Substitutions in a minibinder against a Flavobacteriaceae 2OG-Fe(II) oxygenase

The target is a 2OG-Fe(II) oxygenase, an oxidoreductase from Flavobacteriaceae.

Target sequence: MQIIKELHPEIFLIENFLSNKMCNNFIEKGEQVSFEEAKVNIDGKEVMFKGIRNNKRIIFKDQFIANNIWSQVQPFFKGMFKEYNAIGLNDRFRIYKYDTGERFKMHRDGSYKKNETESSFLSFLIYLNDDFEGGETYFEKGITITPKIGDALLFYHPLRHEGKPITSGTKYVLRTDVMRKIQ

Starting binder sequence: SRRERRKEHRKLKKEAEKARKKIMKEYEKLLKLGLSDKEKKELFEKTLAALLEFFEVMVVIIRDDDDDDD

A model of the two together, with the target as the first chain:
Amino acid sequence: MQIIKELHPEIFLIENFLSNKMCNNFIEKGEQVSFEEAKVNIDGKEVMFKGIRNNKRIIFKDQFIANNIWSQVQPFFKGMFKEYNAIGLNDRFRIYKYDTGERFKMHRDGSYKKNETESSFLSFLIYLNDDFEGGETYFEKGITITPKIGDALLFYHPLRHEGKPITSGTKYVLRTDVMRKIQ
Amino acid sequence: SRRERRKEHRKLKKEAEKARKKIMKEYEKLLKLGLSDKEKKELFEKTLAALLEFFEVMVVIIRDDDDDDD
Repeated sequence: MQIIKELHPEIFLIENFLSNKMCNNFIEKGEQVSFEEAKVNIDGKEVMFKGIRNNKRIIFKDQFIANNIWSQVQPFFKGMFKEYNAIGLNDRFRIYKYDTGERFKMHRDGSYKKNETESSFLSFLIYLNDDFEGGETYFEKGITITPKIGDALLFYHPLRHEGKPITSGTKYVLRTDVMRKIQ
Repeated sequence: SRRERRKEHRKLKKEAEKARKKIMKEYEKLLKLGLSDKEKKELFEKTLAALLEFFEVMVVIIRDDDDDDD
């Protein structure tokens, strides 16, 4: 049974959520498709703005993968987050790739609104490797997460955080969100 | 042609979706068998690996991305 750890109010870690083999599988699949430079939303348009982020990404939609991963995460939400009525994962995933020198400056994550009653509330990251230097996830509250292959990190979207620069190697992260039903 | 590639892609995507529905049905069925925690994780990852075999058909290339993030 996997254990979820509360590192700070609104910040949770599931250690060894994915095996090394599965993490490598995602990396291999990402590299076969080709990564693109990550954009930011400025005035409703996606533009390249390397002053804020300069990593690369792949975006994919996959409800079956979302449902499969959700089946492993849902038990934690039956007790701890029951009042939020968590209902699944965003089926829109990203694989982020950070080469040496790349980072994502201090920011807040956005919320995905699927419809009037369904929106995301937690960012959900899985570190796909840890054979790099730097690249910590740093929360402005003073919490630092050192990536470890297979760990899953969950946190409330509005928390200010950054991806510290990679000082050696390449960092890969799988990203989605936890969805909830609201009135 | 571009039109023909799109048509073939949609066909492959439909076939992949069919296969993946069967994979998920089997997963959900097996999950009900009172598996140990180790067996559940093994089944989870085997299922995820099988779903991921269709990745190239399912991926949205960033230039076809029509959405905002952060």

All structures and binding effects here are computed, not measured, and may be mistaken.

The first variant has arginine in place of Lys21, in the binder's first helix. Against the target, this form is predicted to perform on a par with the parent sequence. Both side chains rest against the target's Phe64. Each offers a long aliphatic stem to the ring, which probably makes them interchangeable. Lys21 stays.

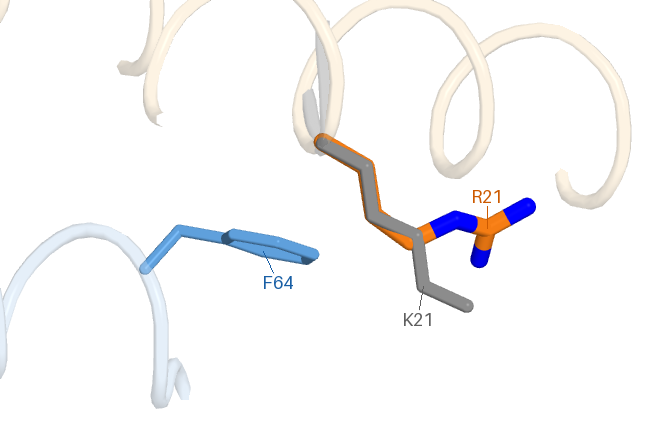
Arginine in place of Lys21 beside target Phe64, with the old side chain gray, the new one orange and the target's residues blue. These views use one predicted model apiece and draw its polar contacts as dashes; the text goes by what most predictions agree on, which may be fewer bonds.

The next variant combines leucine in place of Arg20 with asparagine in place of Glu45, in the second helix. Once these are adopted, the binder is expected to bind as before. Leucine keeps the contact with target Phe64 but gives up the salt bridge to target Asp62. Glu45 hydrogen bonds to target Ser19 and lies against Met22, whereas the shorter asparagine only grazes them. These exposed polar bonds may be worth little, since water competes for them. Neither substitution is kept.

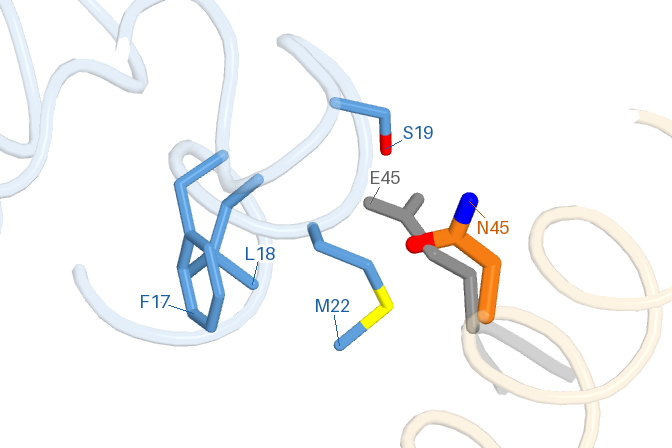
Asparagine in place of Glu45, with target Phe17, Leu18, Ser19 and Met22.

If alanine is put in place of Ile62, in the loop after the binder's second helix, binding is likely to be better. Isoleucine makes no lasting contact, but alanine sits against Ile59 and Phe60 on a target strand. The binder also shifts, bringing its Phe55 against target Gly30 and Ile58, and its Arg20 into closer contact with target Asp62. Removing a bulky, branched side chain plausibly lets the loop settle against the strand. This variant becomes the parent sequence.

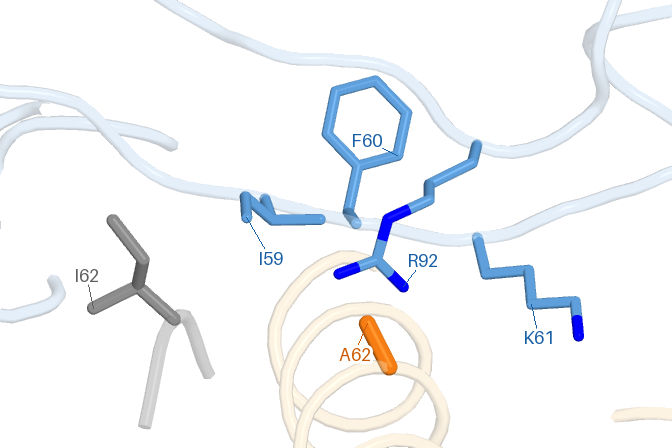
Alanine in place of Ile62, with the old binder laid onto the new pose and target Ile59, Phe60, Lys61 and Arg92 shown.

Threonine in place of Phe44, in the second helix, comes next, together with tyrosine in place of Val59, in the loop. Against the target, this form is predicted to perform worse than the parent sequence. Phe44 spans target Leu18, Asn68, Ile69 and Gln72, while threonine keeps only the Gln72 contact and a backbone hydrogen bond to Asn68. Val59 just brushes the target strand, whereas tyrosine meets Phe60 and hydrogen bonds to Asp62 and the Lys61 backbone. The binder's first helix also loses some contacts. Uncovering a partly hydrophobic patch at position 44 is a plausible cause, but the two effects cannot be separated. Both substitutions are dropped.

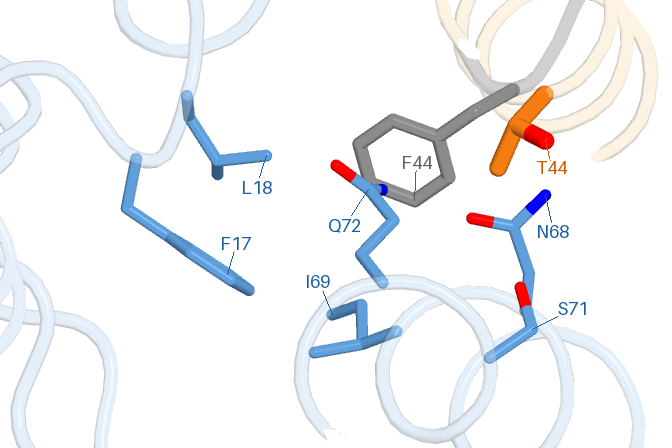
Threonine in place of Phe44, with target Phe17, Leu18, Asn68, Ile69, Ser71 and Gln72.

Once asparagine in place of Thr47 and leucine in place of Phe55 are adopted, both in the second helix, the binder is expected to hold the target about as well as before. Asparagine keeps threonine's contact with target Asn68 and adds a hydrogen bond to it. Leucine still reaches target Lys29, Val33 and Phe60, but not Gly30, Ile58 or Ile95, which the larger ring also covers. The pose shifts, and binder Val60 forms a backbone hydrogen bond with target Ile59 while other loop contacts lapse. Gains and losses may cancel, and the parent sequence stands.

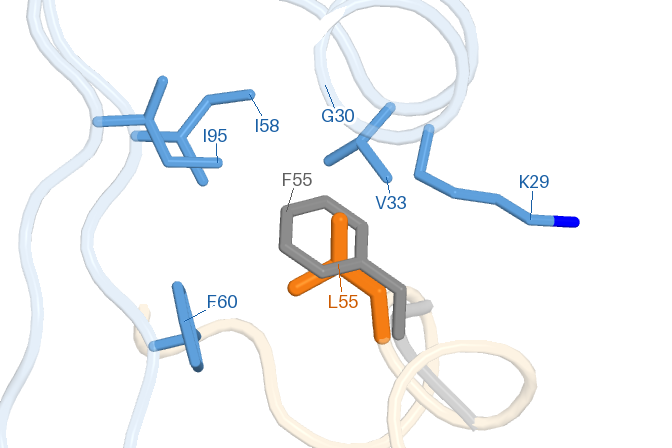
Leucine in place of Phe55, with target Lys29, Gly30, Val33, Ile58, Phe60 and Ile95.

With glutamine in place of Arg20 and arginine in place of Lys21, binding is likely to improve. Both positions still lean on target Phe64, and glutamine exchanges the salt bridge with target Asp62 for a neutral hydrogen bond. Elsewhere, binder Val60 pairs its backbone with target Ile59, and binder Met24 reaches target Asn67, though Phe55 and Met58 of the binder lose some contacts. Since Arg21 alone made no difference earlier, glutamine is the likelier contributor, perhaps because it satisfies Asp62 with a shorter, less flexible side chain. Both substitutions enter the parent sequence.

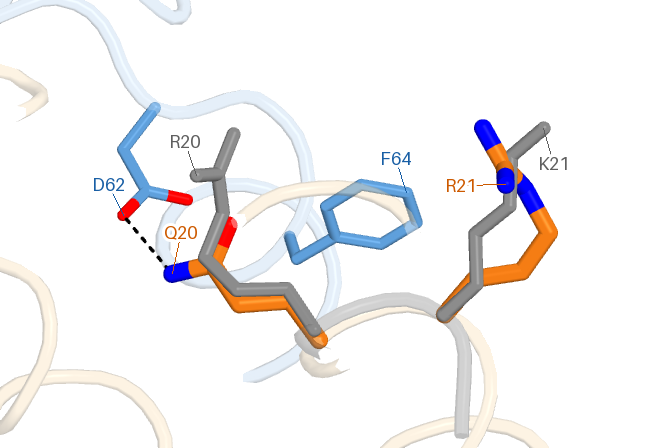
Glutamine in place of Arg20 and arginine in place of Lys21, with target Asp62 and Phe64.

Another variant has histidine in place of Lys41, in the second helix, and glutamate in place of Asp66, in the third. Its predicted performance matches that of the parent sequence. Lysine hydrogen bonds to the backbone of target Asn16 and Phe17, while histidine only skims that area, so these bonds appear dispensable. Neither acid at position 66 engages the target. The variant is set aside.

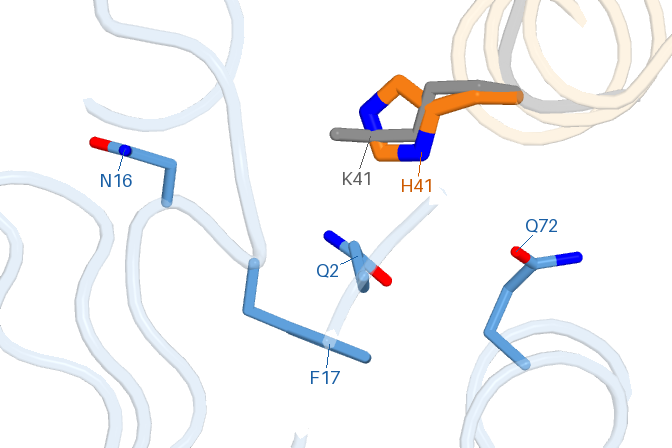
Histidine in place of Lys41, with target Gln2, Asn16, Phe17 and Gln72.

Once phenylalanine in place of Gln20 and asparagine in place of Asp69, near the binder's C terminus, are adopted, the binder is predicted to bind more loosely. Phenylalanine still meets target Phe64 but cannot hydrogen bond to target Asp62. Asp69 has only a glancing contact with target Tyr112, and asparagine has none. The salt bridge from binder Glu53 to target Lys29 also disappears. Leucine at position 20 was tolerated in an earlier pairing, so the ring's bulk may matter as well as the missing bond, though neither substitution is tested alone. The parent sequence is retained.

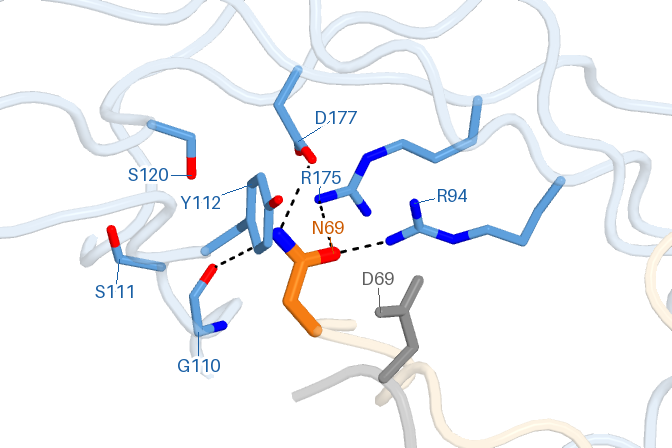
Asparagine in place of Asp69, with the old binder laid onto the new pose and target residues including Arg94, Tyr112 and Arg175.

If glutamate in place of Leu12 is combined with histidine in place of Lys41, binding is likely to be comparable. Position 12, in the first helix, stays clear of the target with either side chain. Histidine again forfeits the hydrogen bonds to the target backbone at no evident cost. Neither is carried forward.

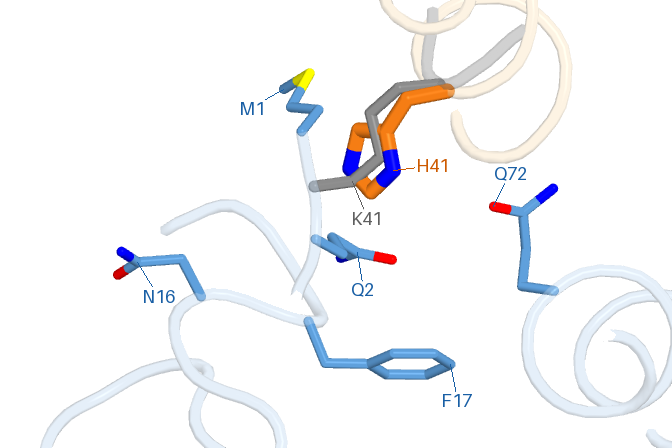
Histidine in place of Lys41, with target Met1, Gln2, Asn16, Phe17 and Gln72.

Against the target, the form with lysine in place of Leu33 is predicted to do as well as the parent sequence. This position lies in the loop between the binder's first two helices, and neither residue reaches the target, so the new charge has no partner there. Leu33 remains.

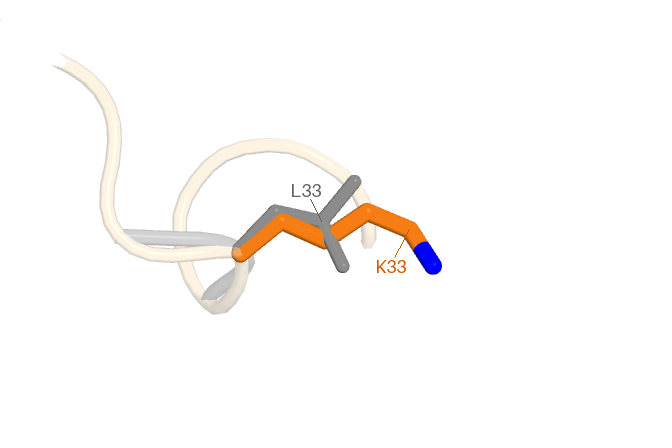
Lysine in place of Leu33, with the old binder laid onto the new pose and no target residue near enough to draw.

Once glutamate in place of Asp66 is adopted by itself, the binder is expected to bind as before. The longer acid forms a salt bridge with target Arg57, where aspartate has no contact. That bridge was absent from the earlier variant carrying Glu66, which suggests it is fleeting. Asp66 is kept.

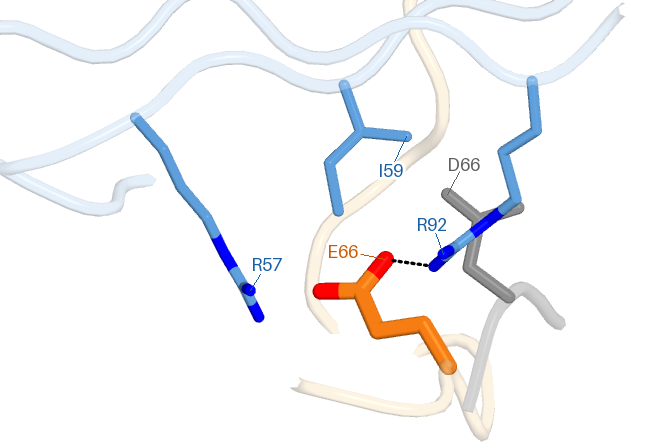
Glutamate in place of Asp66, with target Arg57, Ile59 and Arg92.

If glutamate goes in place of Asp67, also in the third helix, binding is likely to be similar. Aspartate lightly touches target Arg92, and glutamate makes no persistent contact, so there is apparently little to lose. The parent sequence is unchanged.

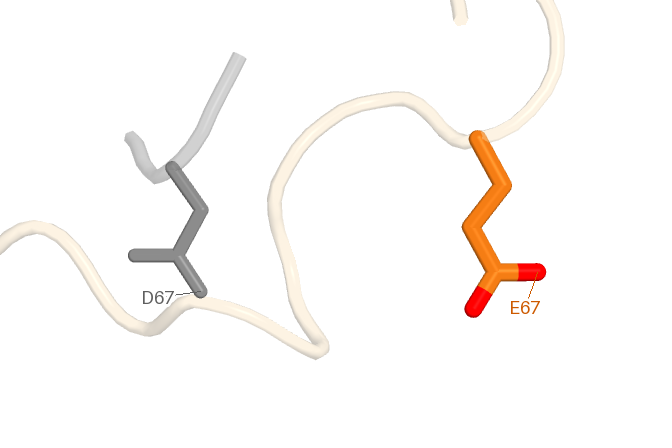
Glutamate in place of Asp67, with the old binder laid onto the new pose and no target residue in drawing range.

The form with lysine in place of Arg21 is predicted to perform level with the parent sequence. Either residue lies against target Phe64. Because this reversal leaves Gln20 intact and costs nothing evident, it points to glutamine as the source of the earlier paired gain. Arg21 stays.

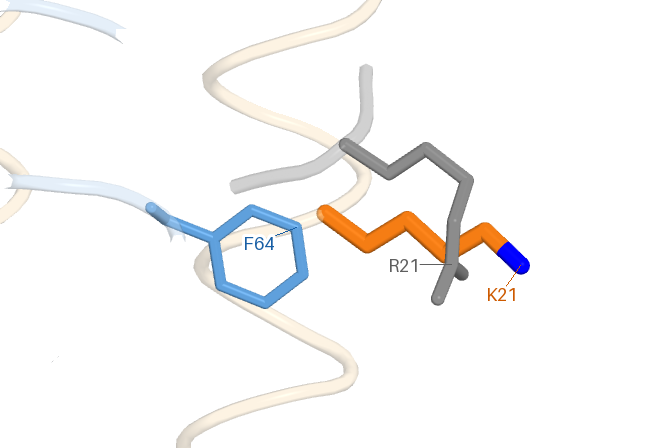
Lysine in place of Arg21, beside target Phe64.

Once lysine in place of Arg2 and glutamate in place of Asp66 are adopted, the binder's computed grip on the target is much the same. Both substitutions preserve charge, and neither position contacts the target before or after. They are not retained.

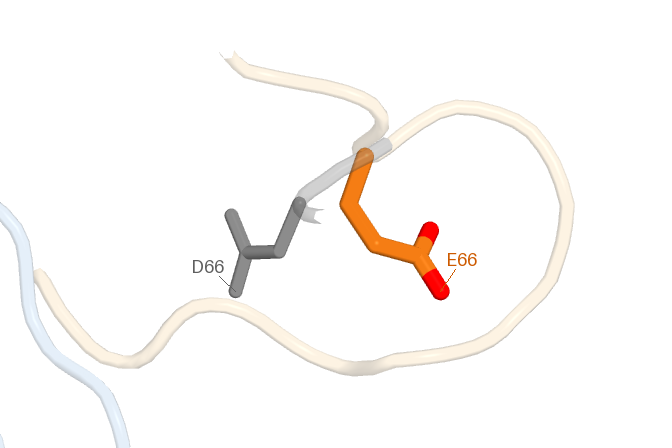
Glutamate in place of Asp66, with the old binder laid onto the new pose and no target residue nearby to draw.

If serine is put in place of Glu17, in the first helix, binding is likely to be comparable. Glutamate lies against target Phe64, which the short serine hardly reaches. Binder residues 20, 21, 24 and 51 also flank that ring and may cover it well enough. Glu17 is kept.

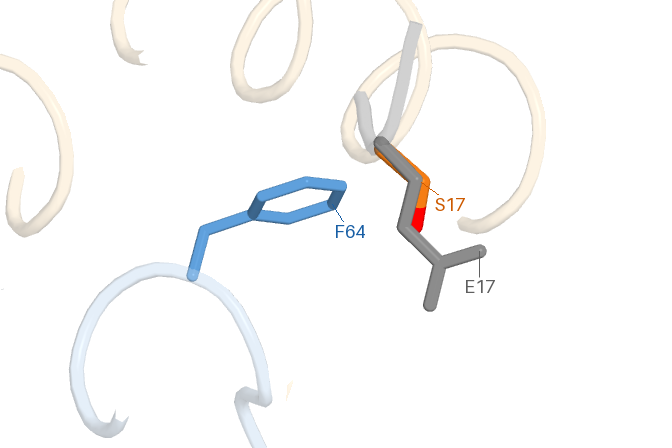
Serine in place of Glu17, beside target Phe64.

Against the target, the form with threonine in place of Lys41 is predicted to equal the parent sequence. Lysine's hydrogen bonds to the backbone of target Asn16 and Phe17 vanish, and threonine supplies nothing in return. As with histidine, the position seems to contribute little. Lys41 remains.

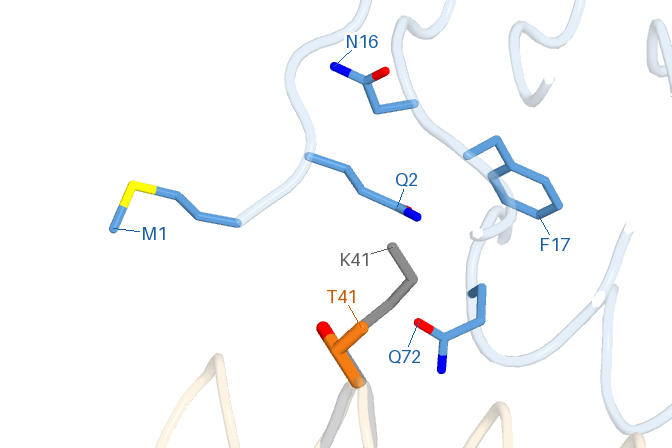
Threonine in place of Lys41, with target Met1, Gln2, Asn16, Phe17 and Gln72.

Once lysine in place of Val60 is adopted, the binder is expected to bind about as tightly as before. Valine lies along target Ile59, Phe60 and Lys61 and makes a backbone hydrogen bond to Ile59, and lysine loses all of this. However, binder Ala62 now meets target Ile59 and Phe60, and binder Phe55 regains target Ile58, so the loop may have an alternative way to sit. Val60 stays.

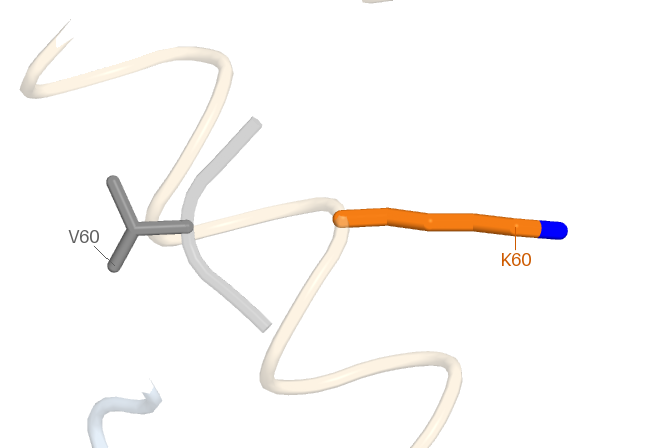
Lysine in place of Val60, with the old binder laid onto the new pose and no target residue close enough to draw.

If alanine in place of Lys46, in the second helix, is paired with glutamate in place of Asp66, binding is likely to change little. Neither position holds a contact with the target in either form, which fits the outcome. The parent sequence stands.

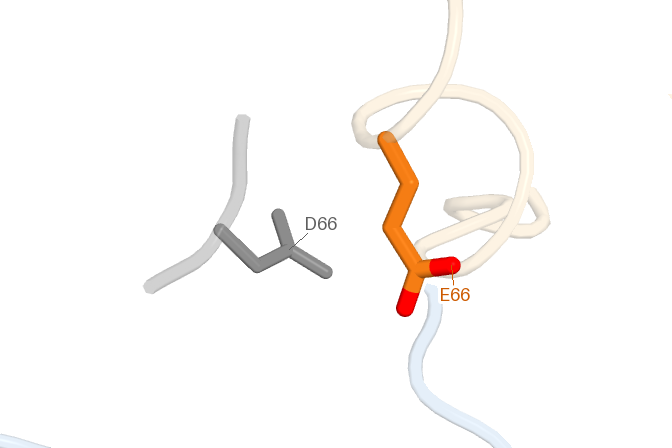
Glutamate in place of Asp66, with the old binder laid onto the new pose and no target residue within drawing distance.

The best design overall carries glutamine in place of Arg20, arginine in place of Lys21 and alanine in place of Ile62. It is predicted to bind far better than the starting design, and its modelled interface is a confident one.

Final binder sequence: SRRERRKEHRKLKKEAEKAQRKIMKEYEKLLKLGLSDKEKKELFEKTLAALLEFFEVMVVIARDDDDDDD

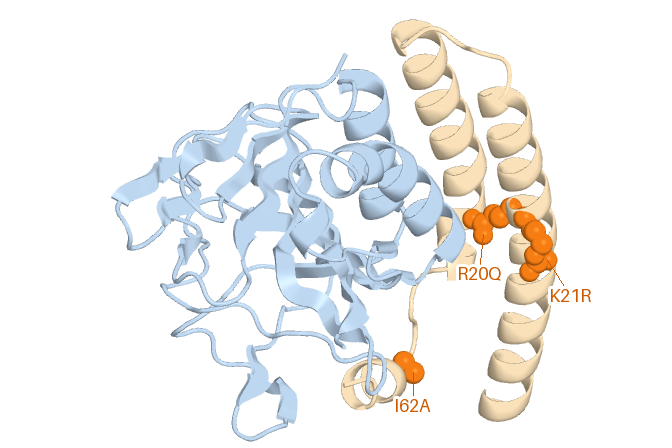
The whole final complex, with the target pale blue, the binder pale orange and the side chains that differ from the start as orange spheres.

The predictions favor a binder that lays hydrophobic side chains along the target's helices. Binder Phe44, Leu48, Leu51, Leu52 and Phe55 cover a surface that includes target Leu18, Met22, Phe26, Val33, Phe60, Ile65 and Ile69. The leucines are never varied, so their role is inferred from contacts alone. From the first helix, Met24 and a long side chain at position 21 rest on target Phe64, and Tyr27 hydrogen bonds to target Ser71 and Gln72. Position 20 does best with glutamine, which serves both Phe64 and Asp62 of the target. The binder's loop runs along target Ile58 to Lys61, and a small residue is favored at binder position 62, although Ala62 has no lasting contact of its own in the final model.

The predictions argue against threonine at 44 with tyrosine at 59, and against phenylalanine at 20 with asparagine at 69, with the caveat that each is seen only as a pair. They show little benefit from adjusting position 41, exchanging one acid for another in the binder's tail, or changing residues that lie away from the target.